The target is a TrfB-related DNA-binding protein from Pseudomonadota.

Target sequence: MARLSKMAGALTAQEYEDAARRHPRLSAKAKNVAKAILVDGCTLDDVAEKHATSKQLAHAWASKIYDVFAPEGWVTETVILPPEMMEQVRIMEQEAREAWQASLASPRIVRRAG

Starting minibinder: SKKYKESFRIQLPRDLSEDERELVRFLFDFYREEYGAEIRPLGGGRFNIYLNEKYSLTPDDIINDLEALL

Predicted starting complex, target first:
Amino acid sequence: MARLSKMAGALTAQEYEDAARRHPRLSAKAKNVAKAILVDGCTLDDVAEKHATSKQLAHAWASKIYDVFAPEGWVTETVILPPEMMEQVRIMEQEAREAWQASLASPRIVRRAG
Amino acid sequence: SKKYKESFRIQLPRDLSEDERELVRFLFDFYREEYGAEIRPLGGGRFNIYLNEKYSLTPDDIINDLEALL
């Protein structure tokens, strides 16, 4: 599910700093990698090469920080389920996040940038 | 359809924090979605992992990722 395109460049620098502060146990490398993805919009390939890491680690670190932008009242829980039930839970989560993101969308006003 | 080039078993530390478990979940989901891996929990922090022949992901890649993550 979690495609990089949803996360790439999704946070302002301030939003990133607020989210990263909630994860004091992540290493500086992990936070630098996540910032490059979430704020600067870098690809997983570029970040993995630049920071000497793998794409999957970069994705995991960015996803961890991005997860704190869940709506008010949402929860994160660790569950132990049969594989097919776990897949259904992931589908439900994806649908809920997509609906929430759609509910936040304001009409994009097309303006010419200076 | 999927053809697996190999499989192997891992044991995660039993004292993972909630944050560490979530990071592992993100990592495993990436292996499933982007590398076509099958990952079957066996209980007690053990997993069987089946690696898809279509992709170059190896057991060492996964072990290195987990050691860097945890």

Every structure and binding change described here was predicted by a computational model, and none was measured.

## Candidate 1: D29K

The D29K edit reversed a charge on the binder's first helix, where the aspartate had formed a salt bridge with target R90. The substitution reduced predicted affinity for the target.

The model could not place the variant reliably, so its contacts were unknown. A lysine cannot pair with an arginine and may have been repelled by it. The starting sequence remained the working design.

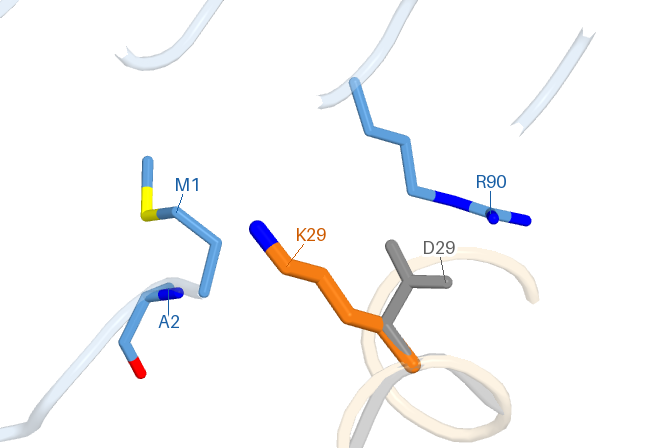
D29K laid onto the earlier pose near target M1, A2 and R90, with the old side chain gray, the new one orange and target residues blue. The close-ups each come from a single predicted structure, whose polar contacts are dashed; the discussion ignores those that don't recur across predictions.

## Candidate 2: E34D

E34D shortened an acidic side chain on the first helix that had no consistent contact with the target. The bottom line was much poorer predicted binding.

No dependable pose emerged, and the original contacts did not explain so large a drop. Aspartate is less favorable in helices than glutamate, which may have contributed.

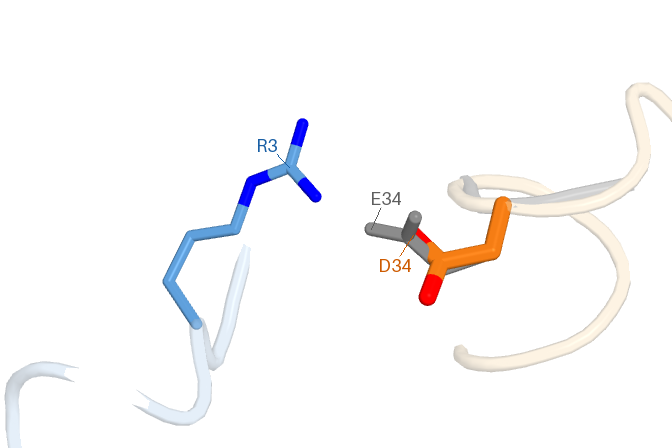
E34D laid onto the earlier pose, with target R3.

## Candidate 3: L23M and R32S

Both edits fell on the first helix. Binder L23 had nestled against target A60, W61 and K64, while binder R32 made no lasting contact. Built from the working design, this variant was predicted to be the weaker binder.

Its placement was uncertain. Flexible methionine may have fitted the patch less snugly than leucine, or serine may have weakened the helix, but the two effects could not be separated.

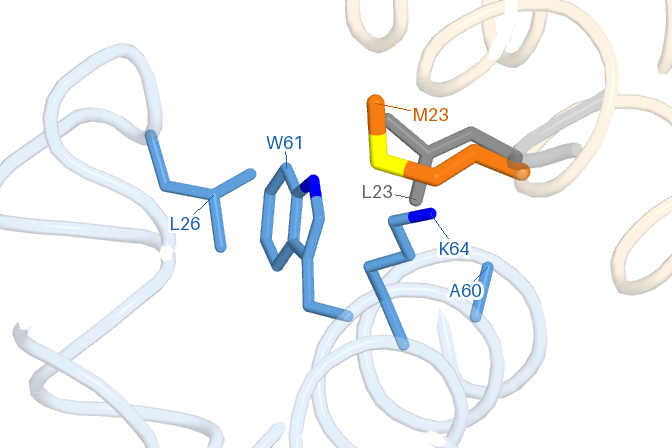
L23M with target L26, A60, W61 and K64.

## Candidate 4: E33K

E33K swapped acid for base at a first-helix position that rested against target M1. The substitution lowered modelled affinity.

The prediction gave no trustworthy arrangement of the two chains. One possible reason is that the target's N-terminal segment, which includes R3, was a poor neighbor for added positive charge here.

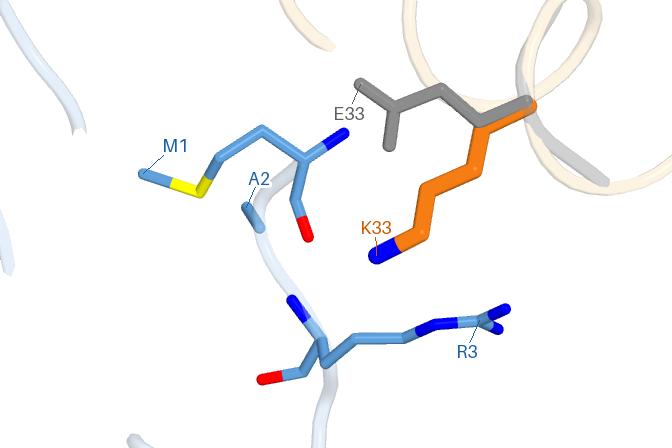
E33K laid onto the earlier pose, with target M1, A2 and R3.

## Candidate 5: L27F

L27F put an aromatic ring in place of a first-helix leucine that lay against target Q56. The result was far poorer binding in the model.

The variant had no convincing docked position. Both residues are hydrophobic, so shape was the likelier problem: a flat, rigid ring may not have fitted the space that suited a branched leucine.

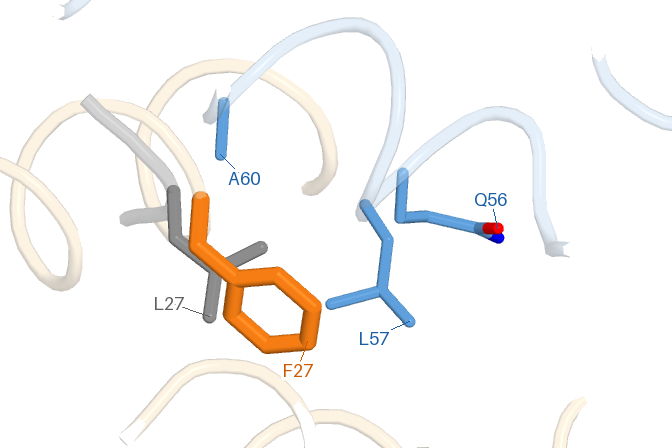
L27F with target Q56, L57 and A60.

## Candidate 6: D65L

D65L moved to the binder's second helix, where the aspartate hydrogen-bonded to target S54 and Q56 and sat against Q56 and L57. Compared with the working design, the variant was expected to be a much weaker binder.

The model did not settle on a pose. Leucine is close to aspartate in shape but its side chain cannot form hydrogen bonds, suggesting that those bonds helped anchor the binder.

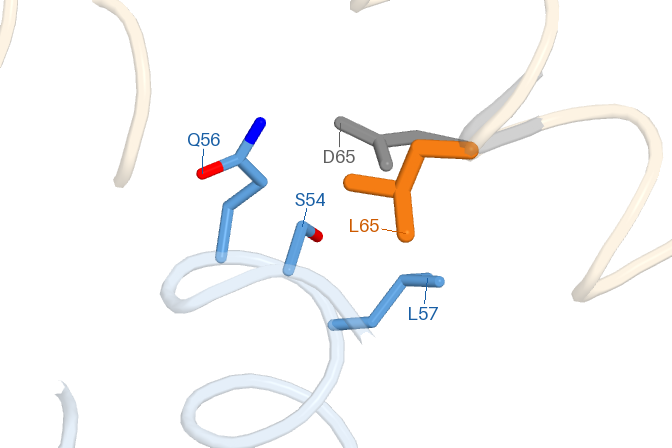
D65L laid onto the earlier pose, with target S54, Q56 and L57.

## Candidate 7: Y35W

Y35W enlarged an aromatic residue on the first helix that only grazed target K55 and Q56. This substitution reduced computed affinity.

The complex was too uncertain to read contacts from. Tryptophan might have crowded this edge of the interface, or the tyrosine hydroxyl might have been useful, but such light contact offered little evidence for either.

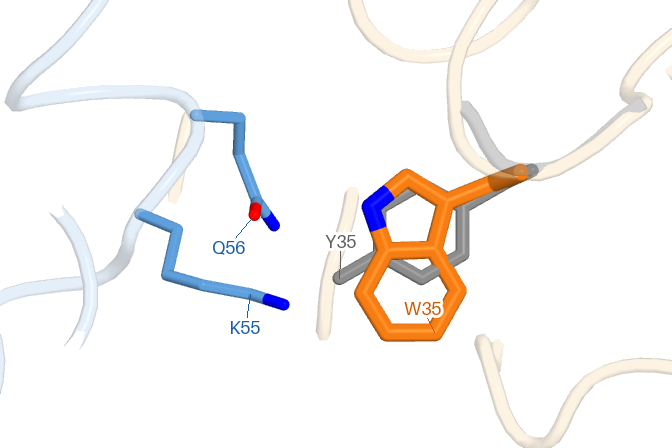
Y35W laid onto the earlier pose, with target K55 and Q56.

## Candidate 8: D65I

D65I placed a beta-branched hydrophobic residue where the binder's aspartate hydrogen-bonded to target S54 and Q56. The bottom line was a steep fall in predicted binding.

As with leucine, no reliable pose resulted. Two differently shaped nonpolar residues had now fared similarly, which pointed to the missing carboxylate as the likely cause. The working design was still the starting sequence.

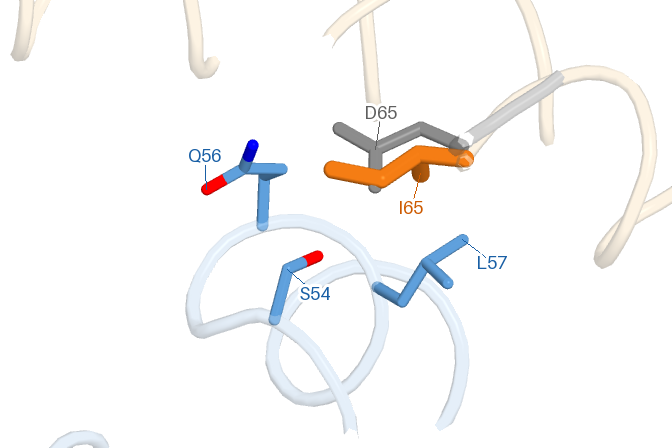
D65I laid onto the earlier pose, with target S54, Q56 and L57.

## Candidate 9: E22D

E22D shortened a first-helix glutamate that leaned on target K64 and formed a salt bridge with it, while lying near the like-charged target D67. Against the working design, this variant was the stronger binder in the prediction.

Aspartate kept the same interactions, including the unfavorable proximity to D67, and binder F30 gained contact with target K55. The shorter side chain may have let the helix seat a little differently, though the contacts gave no clear explanation. E22D entered the working design.

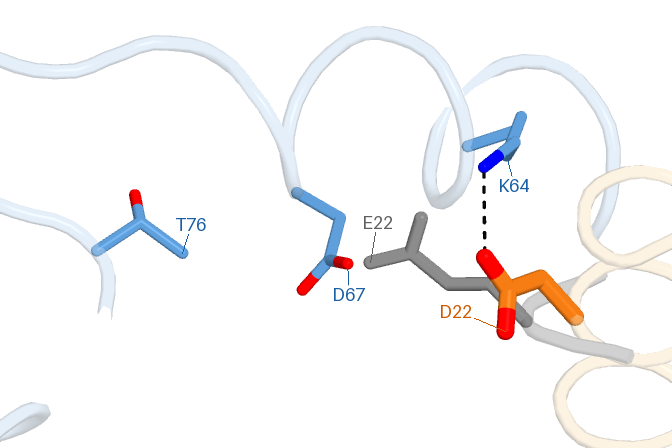
E22D with target K64, D67 and T76.

## Candidate 10: F26M

F26M replaced a first-helix ring that spread across target A60, S63, K64 and D67. The substitution decreased predicted affinity.

Methionine still touched A60, S63 and K64 but no longer reached D67. Elsewhere, binder D19 lost a salt bridge to target R25. The slimmer side chain seemed to give up surface contact without offering the nearby polar groups anything in return.

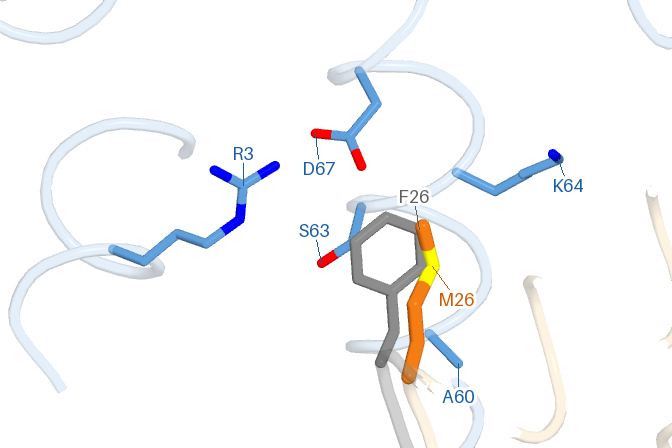
F26M with target R3, A60, S63, K64 and D67.

## Candidate 11: R25L

R25L removed a positive charge from the binder's first helix, where the arginine just brushed target D67. On balance, modelled binding was poorer.

Leucine found no consistent partner, and the salt bridge from binder D19 to the target's own R25 disappeared. Even without a close pairing, the binder's arginine may have helped by offering positive charge near acidic D67.

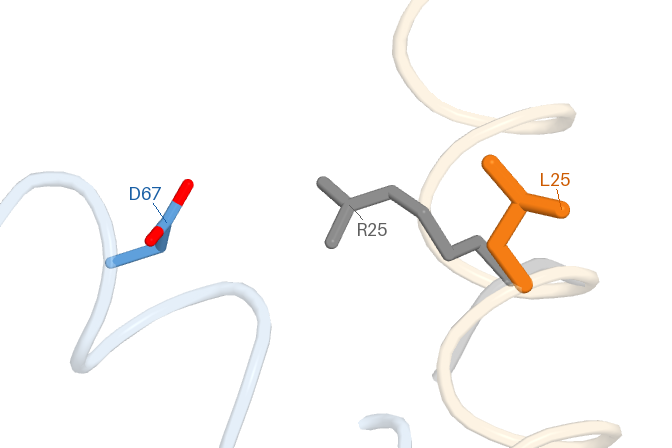
Binder edit R25L with target D67.

## Candidate 12: Y50W and A68E

Binder Y50, on the third strand, had no regular contact with the target, while A68, on the second helix, lightly touched target L57. The Y50W and A68E variant was predicted to be a stronger binder than the working design.

W50 also stayed clear of the target. E68 formed a salt bridge with target K29, hydrogen-bonded to T53 and lay against L57 and W61. Binder D19's bridge to target R25 and binder F30's contact with target K55 were lost. The new contacts made glutamate the likelier source of the gain, although this pair could not isolate it. Both edits joined E22D in the working design.

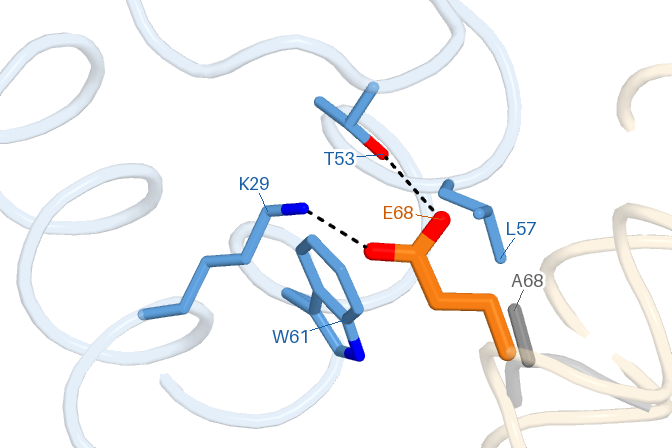
A68E with target K29, T53, L57 and W61.

## Candidate 13: L23R and Y35F

L23R introduced a charge where the binder's leucine met target A60, W61 and K64. Y35F removed the hydroxyl from the tyrosine that skimmed target K55 and Q56. Together, the substitutions sharply reduced predicted affinity.

The model found no credible placement. Arginine was a plausible culprit, since it brought positive charge to a largely nonpolar patch beside K64, but a contribution from Y35F could not be excluded.

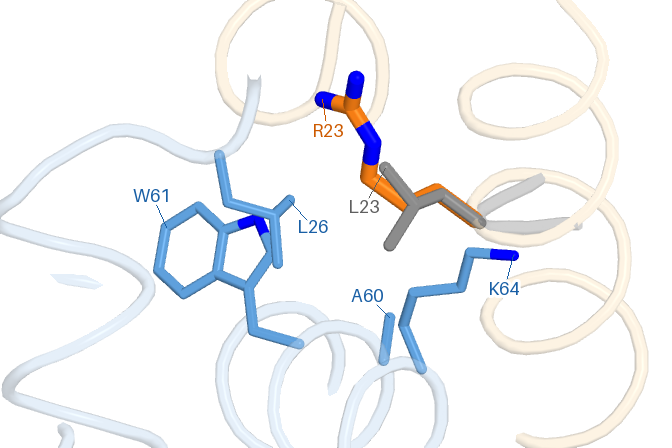
L23R laid onto the earlier pose, with target L26, A60, W61 and K64.

## Candidate 14: K5R and L27H

K5R altered a residue on the binder's first strand with no stable target contact, and L27H replaced the leucine beside target Q56. The bottom line was much poorer computed binding.

R5 remained out of contact and H27 still touched Q56. Binder Y31 and Y35 even gained hydrogen bonds to Q56, while binder F30 picked up target K55 and lost M1. These changes did not account for the drop. Together with L27F, the result hinted that rings suited position 27 poorly, though histidine was not tested alone.

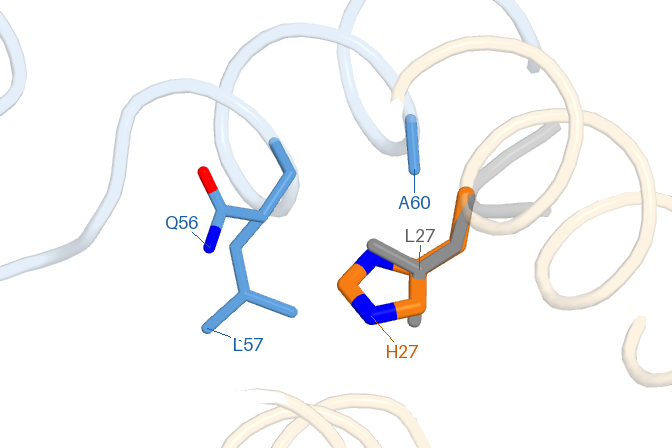
L27H with target Q56, L57 and A60.

## Candidate 15: E68S

E68S trimmed the binder glutamate that paired with target K29, hydrogen-bonded to T53 and rested on L57 and W61. Built from the working design, the variant was the weaker binder in the model.

Serine kept only a glancing contact with L57. The binder shifted, and its F30 regained contact with target K55. Because W50 was still present, this result supported a role for the glutamate itself, probably through both its reach and its charge.

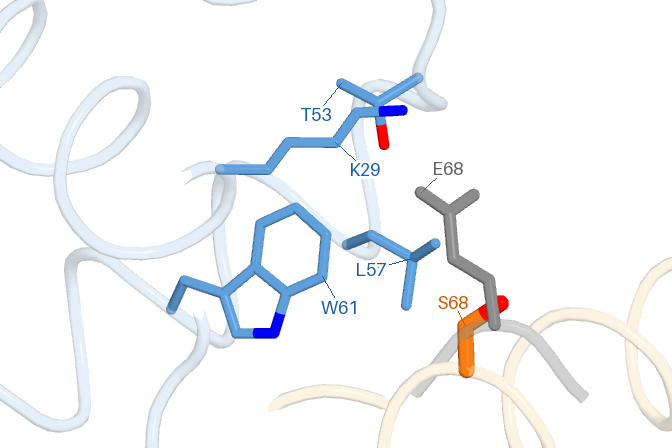
E68S with target K29, T53, L57 and W61.

## Candidate 16: L23Y and D65E

L23Y put a large ring where the binder's leucine contacted target A60, W61 and K64. D65E lengthened the acid that hydrogen-bonded to target S54 and Q56. The substitutions greatly reduced expected affinity.

The binder adopted a different pose. Y23 touched only A60, while E65 lay against target L26 and hydrogen-bonded to W61 and to S27, including its backbone. Either edit could have upset the original fit, and the new bonds apparently did not compensate.

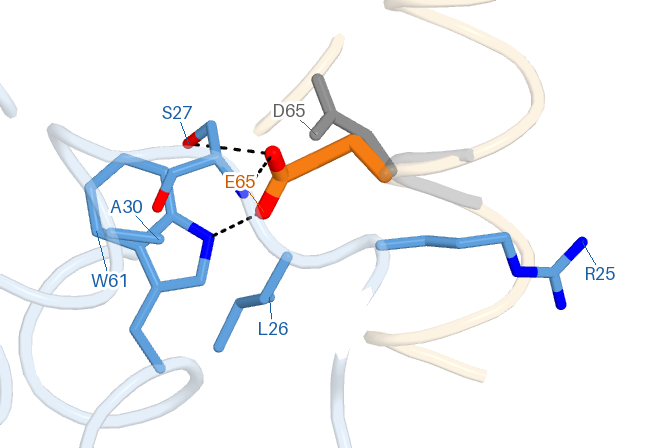
D65E with the old binder laid onto the new pose, showing target R25, L26, S27, A30 and W61.

## Candidate 17: E68Q

E68Q kept the size of the binder's glutamate but removed the charge that paired with target K29, next to its contacts with T53, L57 and W61. The net result was far poorer predicted binding.

The variant could not be positioned with confidence. Glutamine can hydrogen-bond but cannot form a salt bridge, so negative charge seemed important here. Why it cost more than serine was unclear.

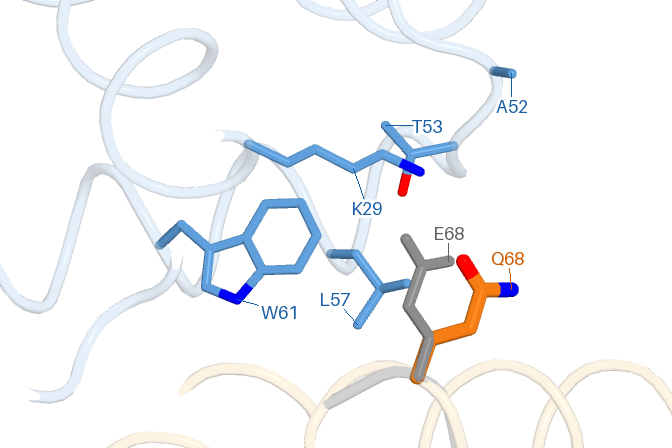
E68Q laid onto the earlier pose, with target K29, A52, T53, L57 and W61.

## Candidate 18: F26K

F26K put a long, positively charged side chain in place of the binder ring covering target A60, S63, K64 and D67. Relative to the working design, this variant was predicted to be a much stronger binder.

Lysine preserved contact with A60, S63 and K64, and added a hydrogen bond to S63 and a salt bridge to D67. Binder R25 also gained a salt bridge with target E72. These gains apparently outweighed K26's proximity to positive target R3 and binder L23's lost contact with target W61.

The comparison with methionine suggested why. Both offer a flexible nonpolar stretch, but only lysine ends in a charge that complements D67. F26K was carried into the working design.

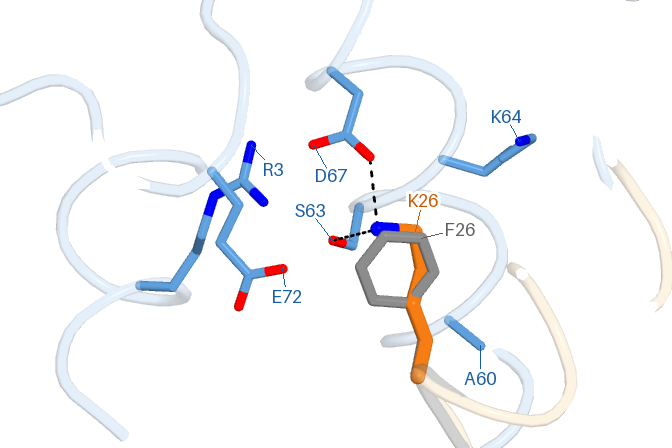
F26K with the old binder laid onto the new pose, showing target R3, A60, S63, K64, D67 and E72.

## Candidate 19: E68R

E68R reversed the charge of the binder residue that engaged target K29, T53, L57 and W61. The substitution strongly reduced modelled affinity.

Arginine retained only the L57 contact, and binder K26 lost its hydrogen bond to target S63. Positive charge near K29 was probably unfavorable. Like serine and glutamine, arginine could not supply the salt bridge, and the working design kept E68.

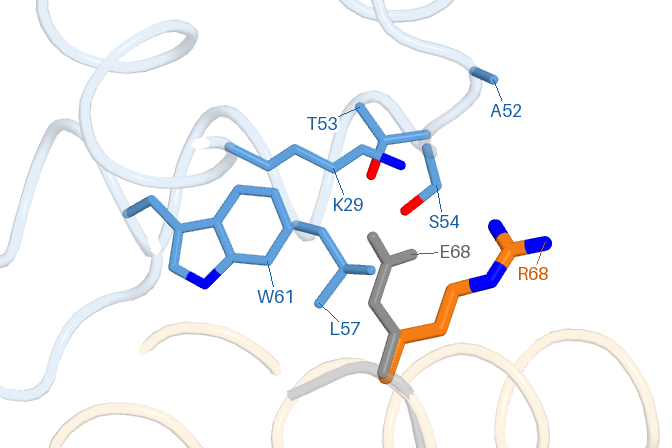
E68R with target K29, A52, T53, S54, L57 and W61.

## What the predictions favor

The best design was candidate 18, carrying E22D, F26K, Y50W and A68E. Its interface was modelled with confidence, and its predicted binding was far better than that of the starting minibinder.

Final sequence: SKKYKESFRIQLPRDLSEDERDLVRKLFDFYREEYGAEIRPLGGGRFNIWLNEKYSLTPDDIINDLEELL

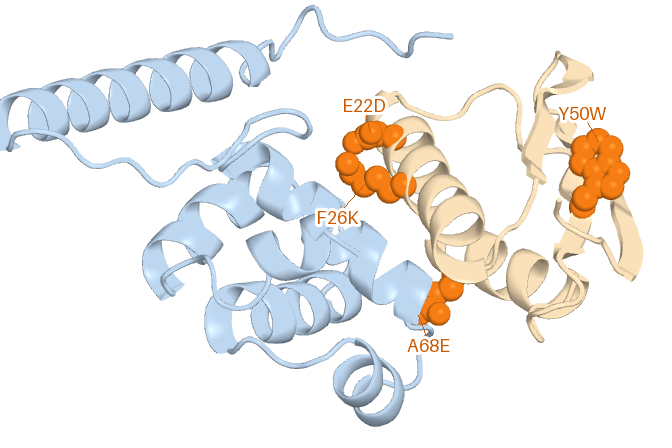
The final complex, with the target pale blue, the binder pale orange and side chains that differ from the start shown as orange spheres.

Along the binder's first helix, the predictions favored charges matched to their neighbors. Binder D19 and D22 paired with target K64, binder K26 with target D67, and binder R25 with target E72. Position 26 did best with a side chain that could both lie along the surface and end in a positive charge.

Nonpolar contacts accompanied these pairs. Binder L23 met target A60 and K64, binder L27 and Y31 rested on target Q56, and binder F30 reached target M1, L44, K55, Q56 and H59. Leucine remained the favored choice at 23 and 27, although the alternatives at 23 were only tried alongside other edits.

On the second helix, the predictions favored aspartate at 65 for hydrogen bonds to target S54 and Q56, and glutamate at 68 for target K29 and T53. Beside them, binder L69 covered target L57 and W61. W50 showed no demonstrated benefit of its own.

The predictions argued against nonpolar residues at binder positions 25 and 65, rings at 27, removing the negative charge at 68, lysine at 29 or 33, aspartate at 34 and tryptophan at 35. Overall, they favored a binder that keeps its close nonpolar fit and gives the target's charged residues opposite charges within reach.